Target, zinc finger DksA/TraR C4-type domain-containing protein: MSSSPSPSSDVPAVGQRLRAELAAATEHYNQLKQDHEELLVDPAVIQEDRDASAQVLAAARIAMETAAAAVARWEDGTYGRCEVCGSEIPAERLEAFPEASRCMACST
Starting binder, a nanobody numbered sequentially from its first residue: EVQLVESGGGQVETGGSLRLSCQASGSLLLFAYAAWFRQRPGKEREFVATIQVATGTATYGSSVKGRFTISRDNAKSTVYLQMNSLKPEDTAVYYCYAVNDDSESWGQGTQVTVSS

Predicted starting complex, target first:
Amino acid sequence: MSSSPSPSSDVPAVGQRLRAELAAATEHYNQLKQDHEELLVDPAVIQEDRDASAQVLAAARIAMETAAAAVARWEDGTYGRCEVCGSEIPAERLEAFPEASRCMACST
Amino acid sequence: EVQLVESGGGQVETGGSLRLSCQASGSLLLFAYAAWFRQRPGKEREFVATIQVATGTATYGSSVKGRFTISRDNAKSTVYLQMNSLKPEDTAVYYCYAVNDDSESWGQGTQVTVSS
Repeated sequence: MSSSPSPSSDVPAVGQRLRAELAAATEHYNQLKQDHEELLVDPAVIQEDRDASAQVLAAARIAMETAAAAVARWEDGTYGRCEVCGSEIPAERLEAFPEASRCMACST
Repeated sequence: EVQLVESGGGQVETGGSLRLSCQASGSLLLFAYAAWFRQRPGKEREFVATIQVATGTATYGSSVKGRFTISRDNAKSTVYLQMNSLKPEDTAVYYCYAVNDDSESWGQGTQVTVSS
């Protein structure tokens, strides 16, 4: 008897989640980049505000790049394996951090 | 090392609500994700929810979806879990977890008890 699909058994959900997270991170980065560029050209803005904006933008860039790398690992079939040692990445780590590329033993 | 401290746990009746907080000792922006896990009596620790720190995008475990909401305030270095429509099976120790490729940190946990 073939089973019907259901939301709880949708096997492609990981790839869909990864692509959705990449799209969200990219949109967020682009918005913050635009905001930062506006601060750079405003002579009334103080250096502390520019520095704070730059830090937030840098974090958003890293998030976007990390999400892109996770999509690439999903597409090439290496998702869930540590890129250093090849061991399975622990399930709790991947549930919280779907873009994880290393196990904790190799993260130092 | 970044420390995580949970608060907001306690006792509540079935159908009630609680809001958990998790204060990080440093910037949440050092992490890619912050999450909540829980350990129910006699069970293995299980995933509840995660939020991407940069974007605010959230994902939920199936047993809590629609009832719990994870959020974060990067300026306050705080992660929240709003728990609504609580059931006795939500009774657990709730743990905050923060993670990136280089590190992970766990809180000590806060007890939530839902009475029938």

Every structure and every outcome described here was computed by a model; none was measured in an experiment.

## Variant 1: Y33Q with N100K

The first variant carried two mutations. In CDR1, Y33 hydrogen-bonded to the target's E21 and E99 and lay against A96, F97, P98 and E99. In CDR3, N100 made a backbone hydrogen bond to the target's R93. Y33Q replaced the aromatic ring with a shorter amide, and N100K added a positive charge.

The variant ranked lower, so the starting design remained the working design. Q33 kept only its packing on F97, while K100 kept the backbone bond to R93. Binder D102 also lost its salt bridge with the target's R102. The loss of an aromatic surface at 33 probably hurt, but the pair can't be separated.

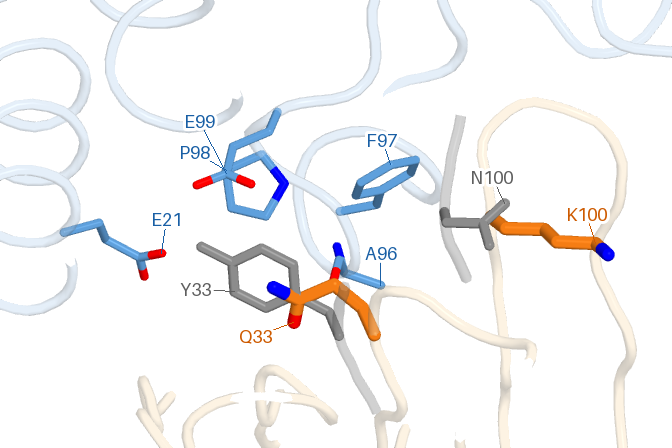
Close-up of Y33Q and N100K, with the old side chains in gray, the new ones in orange and target residues E21, A96, F97, P98 and E99 in blue. Only one of the repeated predictions is pictured each time, with dashes for its possible hydrogen bonds; the text follows the consensus of the predictions, so the two can differ.

## Variant 2: T50R

T50, in CDR2, packed on the target's A96 and hydrogen-bonded to that residue's backbone. T50R put a long, positively charged side chain in its place.

This one also ranked lower and was set aside. R50 did find partners: a salt bridge with E21, a hydrogen bond to the backbone of E95, and packing on A96 and P98. But it also sat close to the target's R17, and like charges repel, which may have offset those gains.

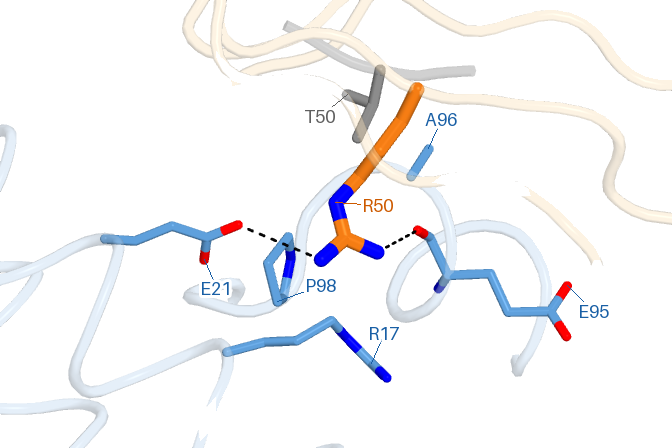
Close-up of T50R with target residues R17, E21, E95, A96 and P98.

## Variant 3: T59W

At the far end of CDR2, T59 packed on the target's R17 and hydrogen-bonded to it. T59W swapped a small polar side chain for a large aromatic one.

The ranking hardly moved, and the working design stayed as it was. W59 still packed on R17 but no longer hydrogen-bonded to it. The larger contact surface may simply have compensated for the lost bond.

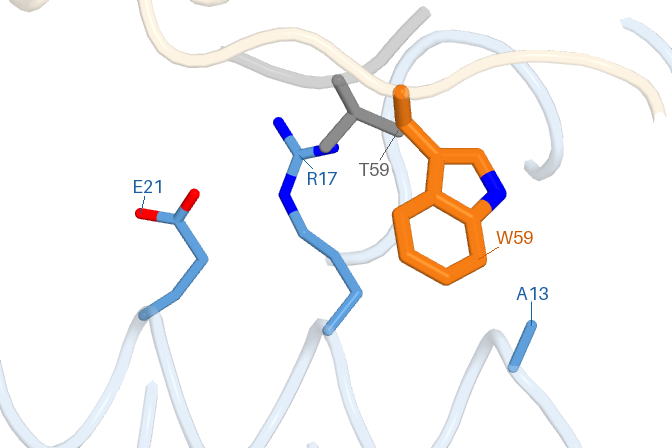
Close-up of T59W with target residues A13, R17 and E21.

## Variant 4: A54P

A54, also in CDR2, met the target through one backbone hydrogen bond to H28. The mutation was A54P.

Again the variant ranked about level with the working design, which was kept. P54 had no lasting contact with the target. Losing the H28 bond at no visible cost suggests that it contributed little to the predicted binding.

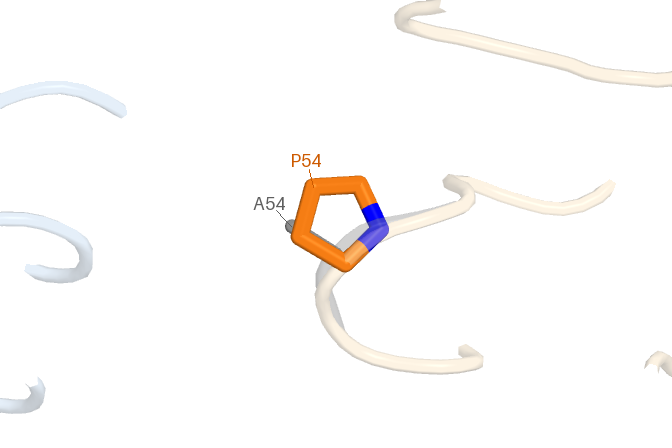
Close-up of A54P, with the old binder laid onto the new pose and no target residue near enough to be drawn.

## Variant 5: Y33F with D102Y

Position 33 came up again, this time keeping its ring: Y33F removed only the hydroxyl, and with it any side-chain hydrogen bond to E21 or E99. Alongside it, D102Y replaced the CDR3 acid that formed a salt bridge with the target's R102.

The pair ranked higher and became the working design. F33 still packed on F97, P98 and E99, and Y102 lightly brushed M104, S107 and T108. Binder F47 gained packing on A96, while D101 lost its backbone bond to R93. An aromatic ring at 33 seems to be enough without the hydroxyl, though the contacts don't show which mutation brought the gain.

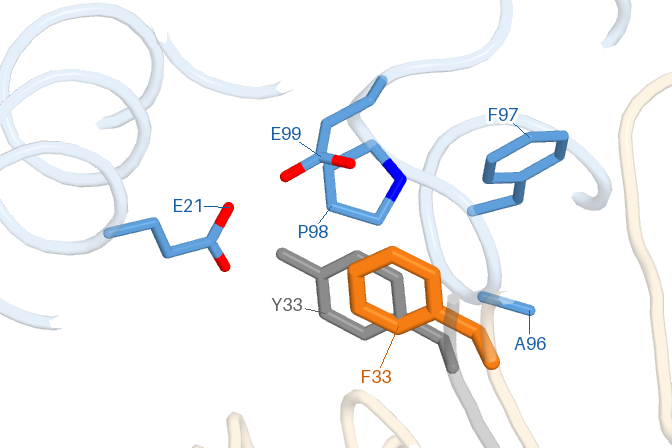
Close-up of Y33F with target residues E21, A96, F97, P98 and E99.

## Variant 6: A35G with D101S

In the new working design, A35 packed on the target's A96. D101 packed on F97 and made a backbone hydrogen bond to S107. A35G and D101S trimmed both side chains.

The variant ranked lower and went no further. G35 had no lasting contact, and S101 only grazed F97. Elsewhere, Y97 gained a hydrogen bond to the backbone of A96, and E104 a salt bridge with R93. The likely cost was lost packing, from one site or both.

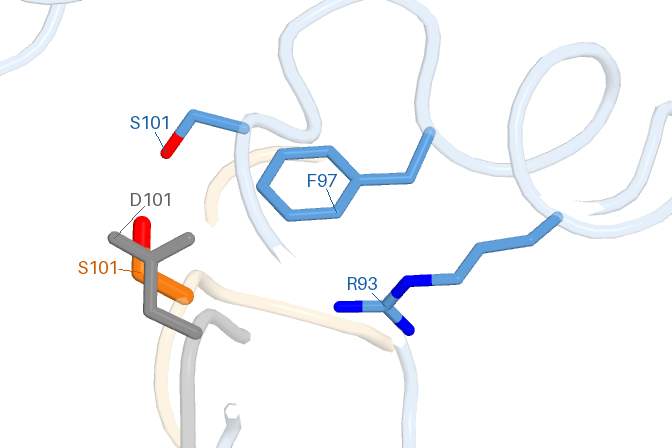
Close-up of D101S with target residues R93, F97 and S101.

## Variant 7: N100F

N100 now lay only lightly against the target's R93 and F97. N100F introduced a bulky, greasy ring there.

It ranked far lower, and the working design was unchanged. The model could not place this binder on the target with any confidence, so there were no new contacts to interpret. Phenylalanine may be too large for this spot.

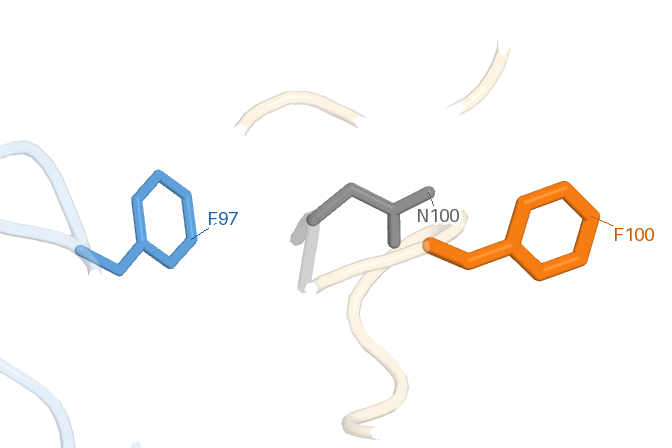
Close-up of N100F, with the variant laid onto the earlier design's pose and target residue F97 drawn.

## Variant 8: Q52N

Q52, in CDR2, made only slight contact with the target's A63 and E99. Q52N kept the amide but shortened the side chain.

This variant ranked higher, and N52 was carried forward. The new side chain hydrogen-bonded to the target's E21. Around it, T57 gained packing on E21, while D101 and Y102 both gained packing on R102. The shorter amide probably suited E21 better.

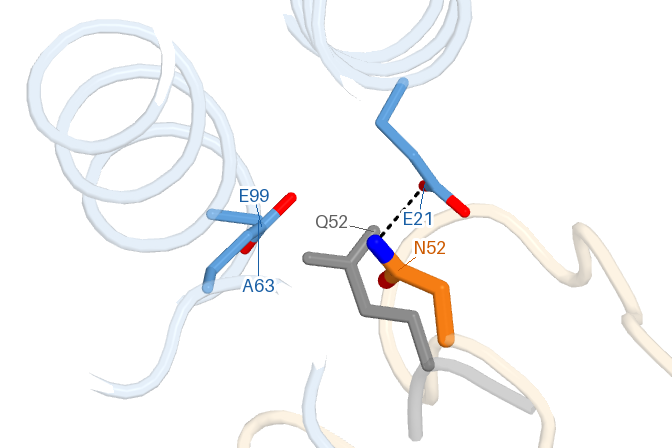
Close-up of Q52N with target residues E21, A63 and E99.

## Variant 9: N52Y

The same position was then changed again. N52Y replaced the small amide, with its hydrogen bond to E21, by a large aromatic side chain.

The result ranked far lower, and N52 stayed. Y52 packed on the target's A25, A63 and E99 and hydrogen-bonded to the backbone of A63, yet the E21 bond was gone, as was T57's packing on E21. Size may be the problem, but the contacts alone don't account for so large a drop.

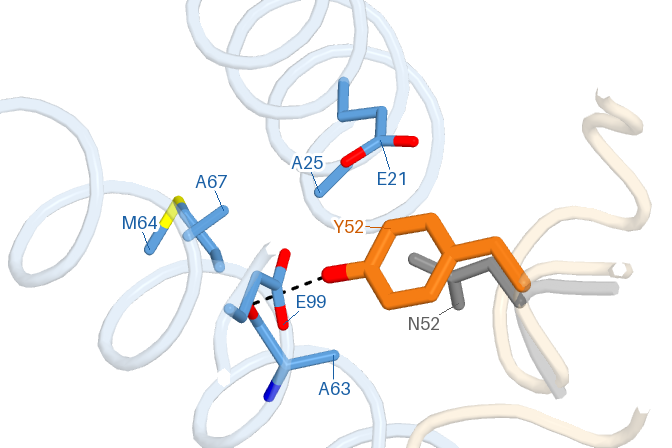
Close-up of N52Y with target residues E21, A25, A63, M64, A67 and E99.

## Variant 10: A35P with D101R

A35 now made only light contact with A96. D101 was busier: it packed on F97, S101 and R102, and its side chain hydrogen-bonded to S101 and to the backbones of S101 and R102. A35P came together with D101R, which reversed the charge.

The pair ranked lower and was dropped. P35 packed on A96, and R101 formed a salt bridge with the target's E83 but sat near R102, another positive charge. Binder R45 also lost its salt bridge with E92. Repulsion at 101 is a plausible cause, though A35P may have contributed.

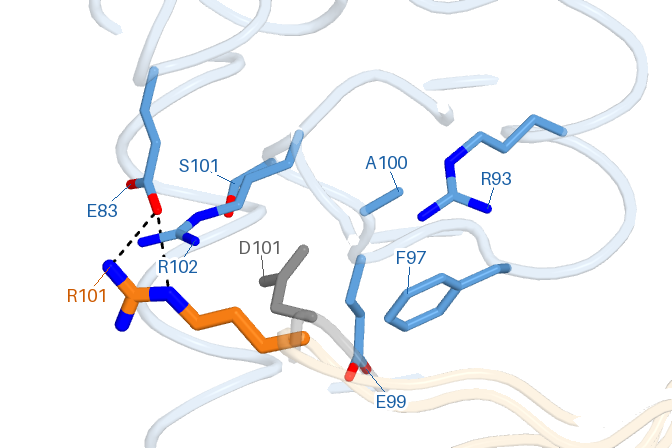
Close-up of D101R with target residues E83, R93, F97, E99, A100, S101 and R102.

## Variant 11: D101N

Here D101 changed alone. D101N removed the negative charge but kept a polar side chain of similar size, in place of the acid that hydrogen-bonded to S101 and R102.

There was little to choose between the two in rank, so D101 was retained. N101 preserved the side-chain hydrogen bonds to S101 and to the backbones of S101 and R102, and still packed on F97. Hydrogen bonding here probably matters more than charge.

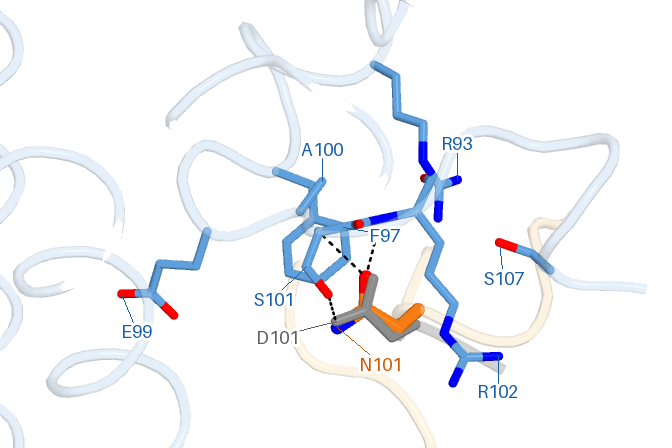
Close-up of D101N with target residues R93, F97, E99, A100, S101, R102 and S107.

## Variant 12: T50W

T50 still packed on A96 and hydrogen-bonded to its backbone. T50W tried a large aromatic side chain at that position.

It ranked far lower, leaving T50 in place. No trustworthy placement on the target came out of the model, so W50's contacts can't be read. Like R50 before it, W50 was much larger than threonine, and this position may have little room.

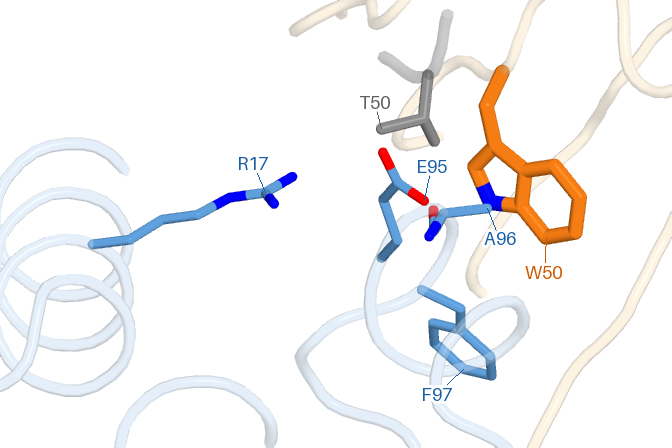
Close-up of T50W with target residues R17, E95, A96 and F97.

## Variant 13: F33Y, Y102D and S103T

Two of these three mutations restored starting residues. F33 packed on E21, F97, P98 and E99; Y102 packed on R102; S103 barely met S107. F33Y returned a hydroxyl, Y102D returned a negative charge, and S103T added a little bulk.

The variant ranked about even, and the working design stood. Y33 regained its hydrogen bonds to E21 and E99, and D102 its salt bridge with R102. More polar contacts brought no predicted advantage, perhaps because the aromatic packing they replaced was worth as much.

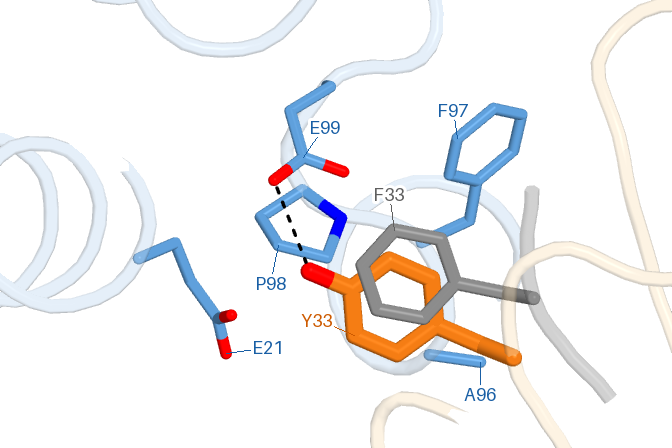
Close-up of F33Y with target residues E21, A96, F97, P98 and E99.

## Variant 14: D101A

D101A removed the polar group that bonded to S101 and to the backbones of S101 and R102.

It ranked lower, so D101 remained. A101 still packed on F97 and made backbone hydrogen bonds to R93 and S107, but the side-chain bonds were gone. Since asparagine had kept them and held its rank, their loss is the likely reason.

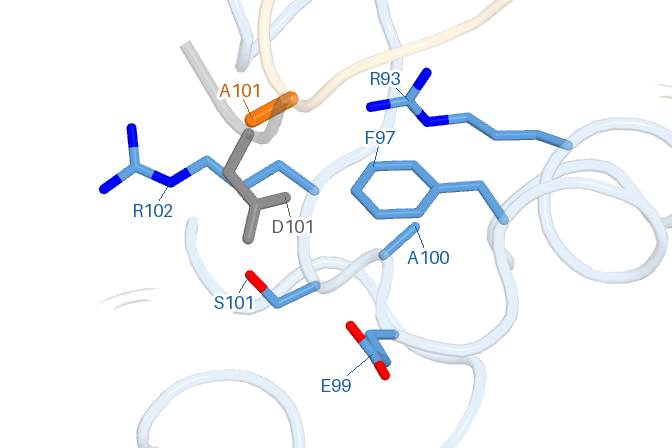
Close-up of D101A with target residues R93, F97, E99, A100, S101 and R102.

## Variant 15: F33Y with T57S

F33Y returned, now beside T57S. F33 packed on E21, F97, P98 and E99, while T57 packed on E21.

The ranking was essentially unchanged, and neither mutation was adopted. Y33 hydrogen-bonded to E21 and E99, and S57 exchanged packing on E21 for a hydrogen bond to it. Tyrosine and phenylalanine again looked interchangeable at 33.

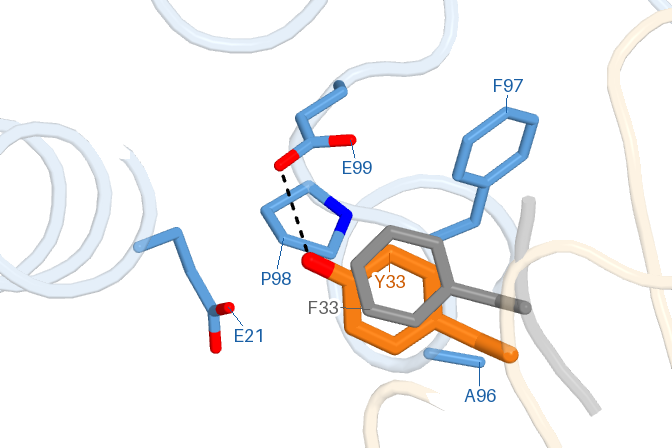
Close-up of F33Y with target residues E21, A96, F97, P98 and E99.

## Variant 16: A32L, F33Y and A54V

A32 packed on F97, F33 on E21, F97, P98 and E99, and A54 made its backbone hydrogen bond to H28. A32L and A54V enlarged two small greasy side chains, while F33Y restored the hydroxyl.

The trio ranked higher and became the working design. L32 packed on A63, T66 and F97. V54 kept the H28 bond and added packing on A59, A60 and A63. Y33 hydrogen-bonded to E99, although N52 lost its bond to E21. The added greasy contact probably helped, but the three mutations were never separated.

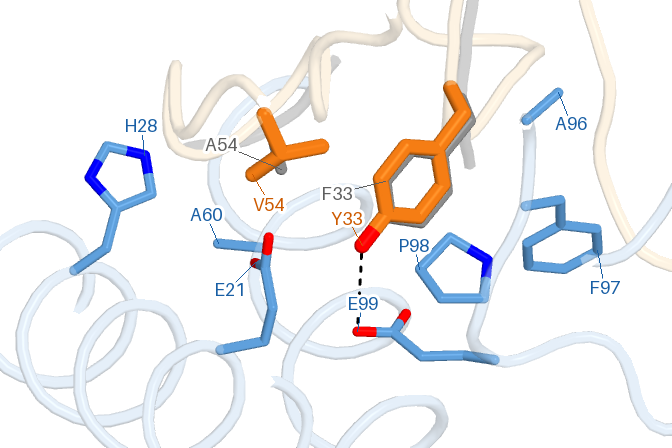
Close-up of F33Y and A54V with target residues E21, H28, A60, A96, F97, P98 and E99.

## The final design

That last variant was the best overall, and it ranked far higher than the start. It differs from the starting binder by A32L, Q52N, A54V and D102Y, with Y33 back in place.

Final design: EVQLVESGGGQVETGGSLRLSCQASGSLLLFLYAAWFRQRPGKEREFVATINVVTGTATYGSSVKGRFTISRDNAKSTVYLQMNSLKPEDTAVYYCYAVNDYSESWGQGTQVTVSS

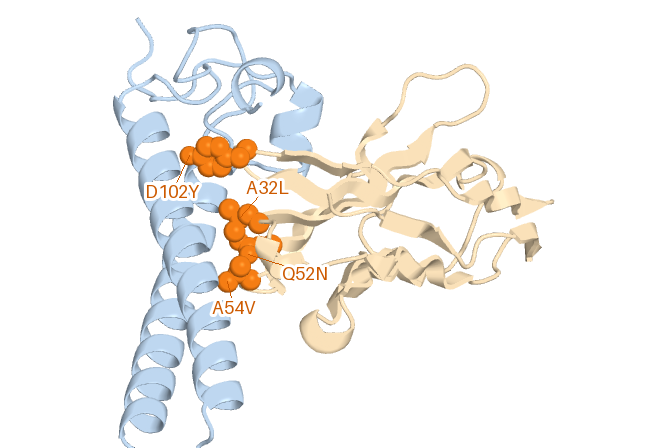
The whole final complex, with the target in pale blue, the binder in pale orange and the side chains that differ from the start shown as orange spheres.

## What this target wants

The predictions favor an aromatic residue at binder position 33, against the target's F97, P98 and E99. Tyrosine and phenylalanine served about equally well, while glutamine fell behind, though only in company with N100K. Nearby, leucine at 32 and valine at 54 look promising against the greasy patch around A63, with the caution that they arrived together.

In CDR2, position 50 favors threonine over arginine or tryptophan, and position 52 favors asparagine over glutamine or, especially, tyrosine. Position 59 tolerated either threonine or tryptophan beside R17.

In CDR3, position 101 wants a side chain that can hydrogen-bond around S101 and R102: aspartate or asparagine, not alanine. Serine and arginine also did worse there, but each came with a change at A35, so A35's own needs remain unclear. Phenylalanine at 100 is best avoided. At 102, tyrosine and aspartate both remain reasonable, since neither was tested alone.

Overall, the predictions favor modest, well-matched side chains in the middle of CDR2, and caution about adding positive charge near the target's R17 and R102.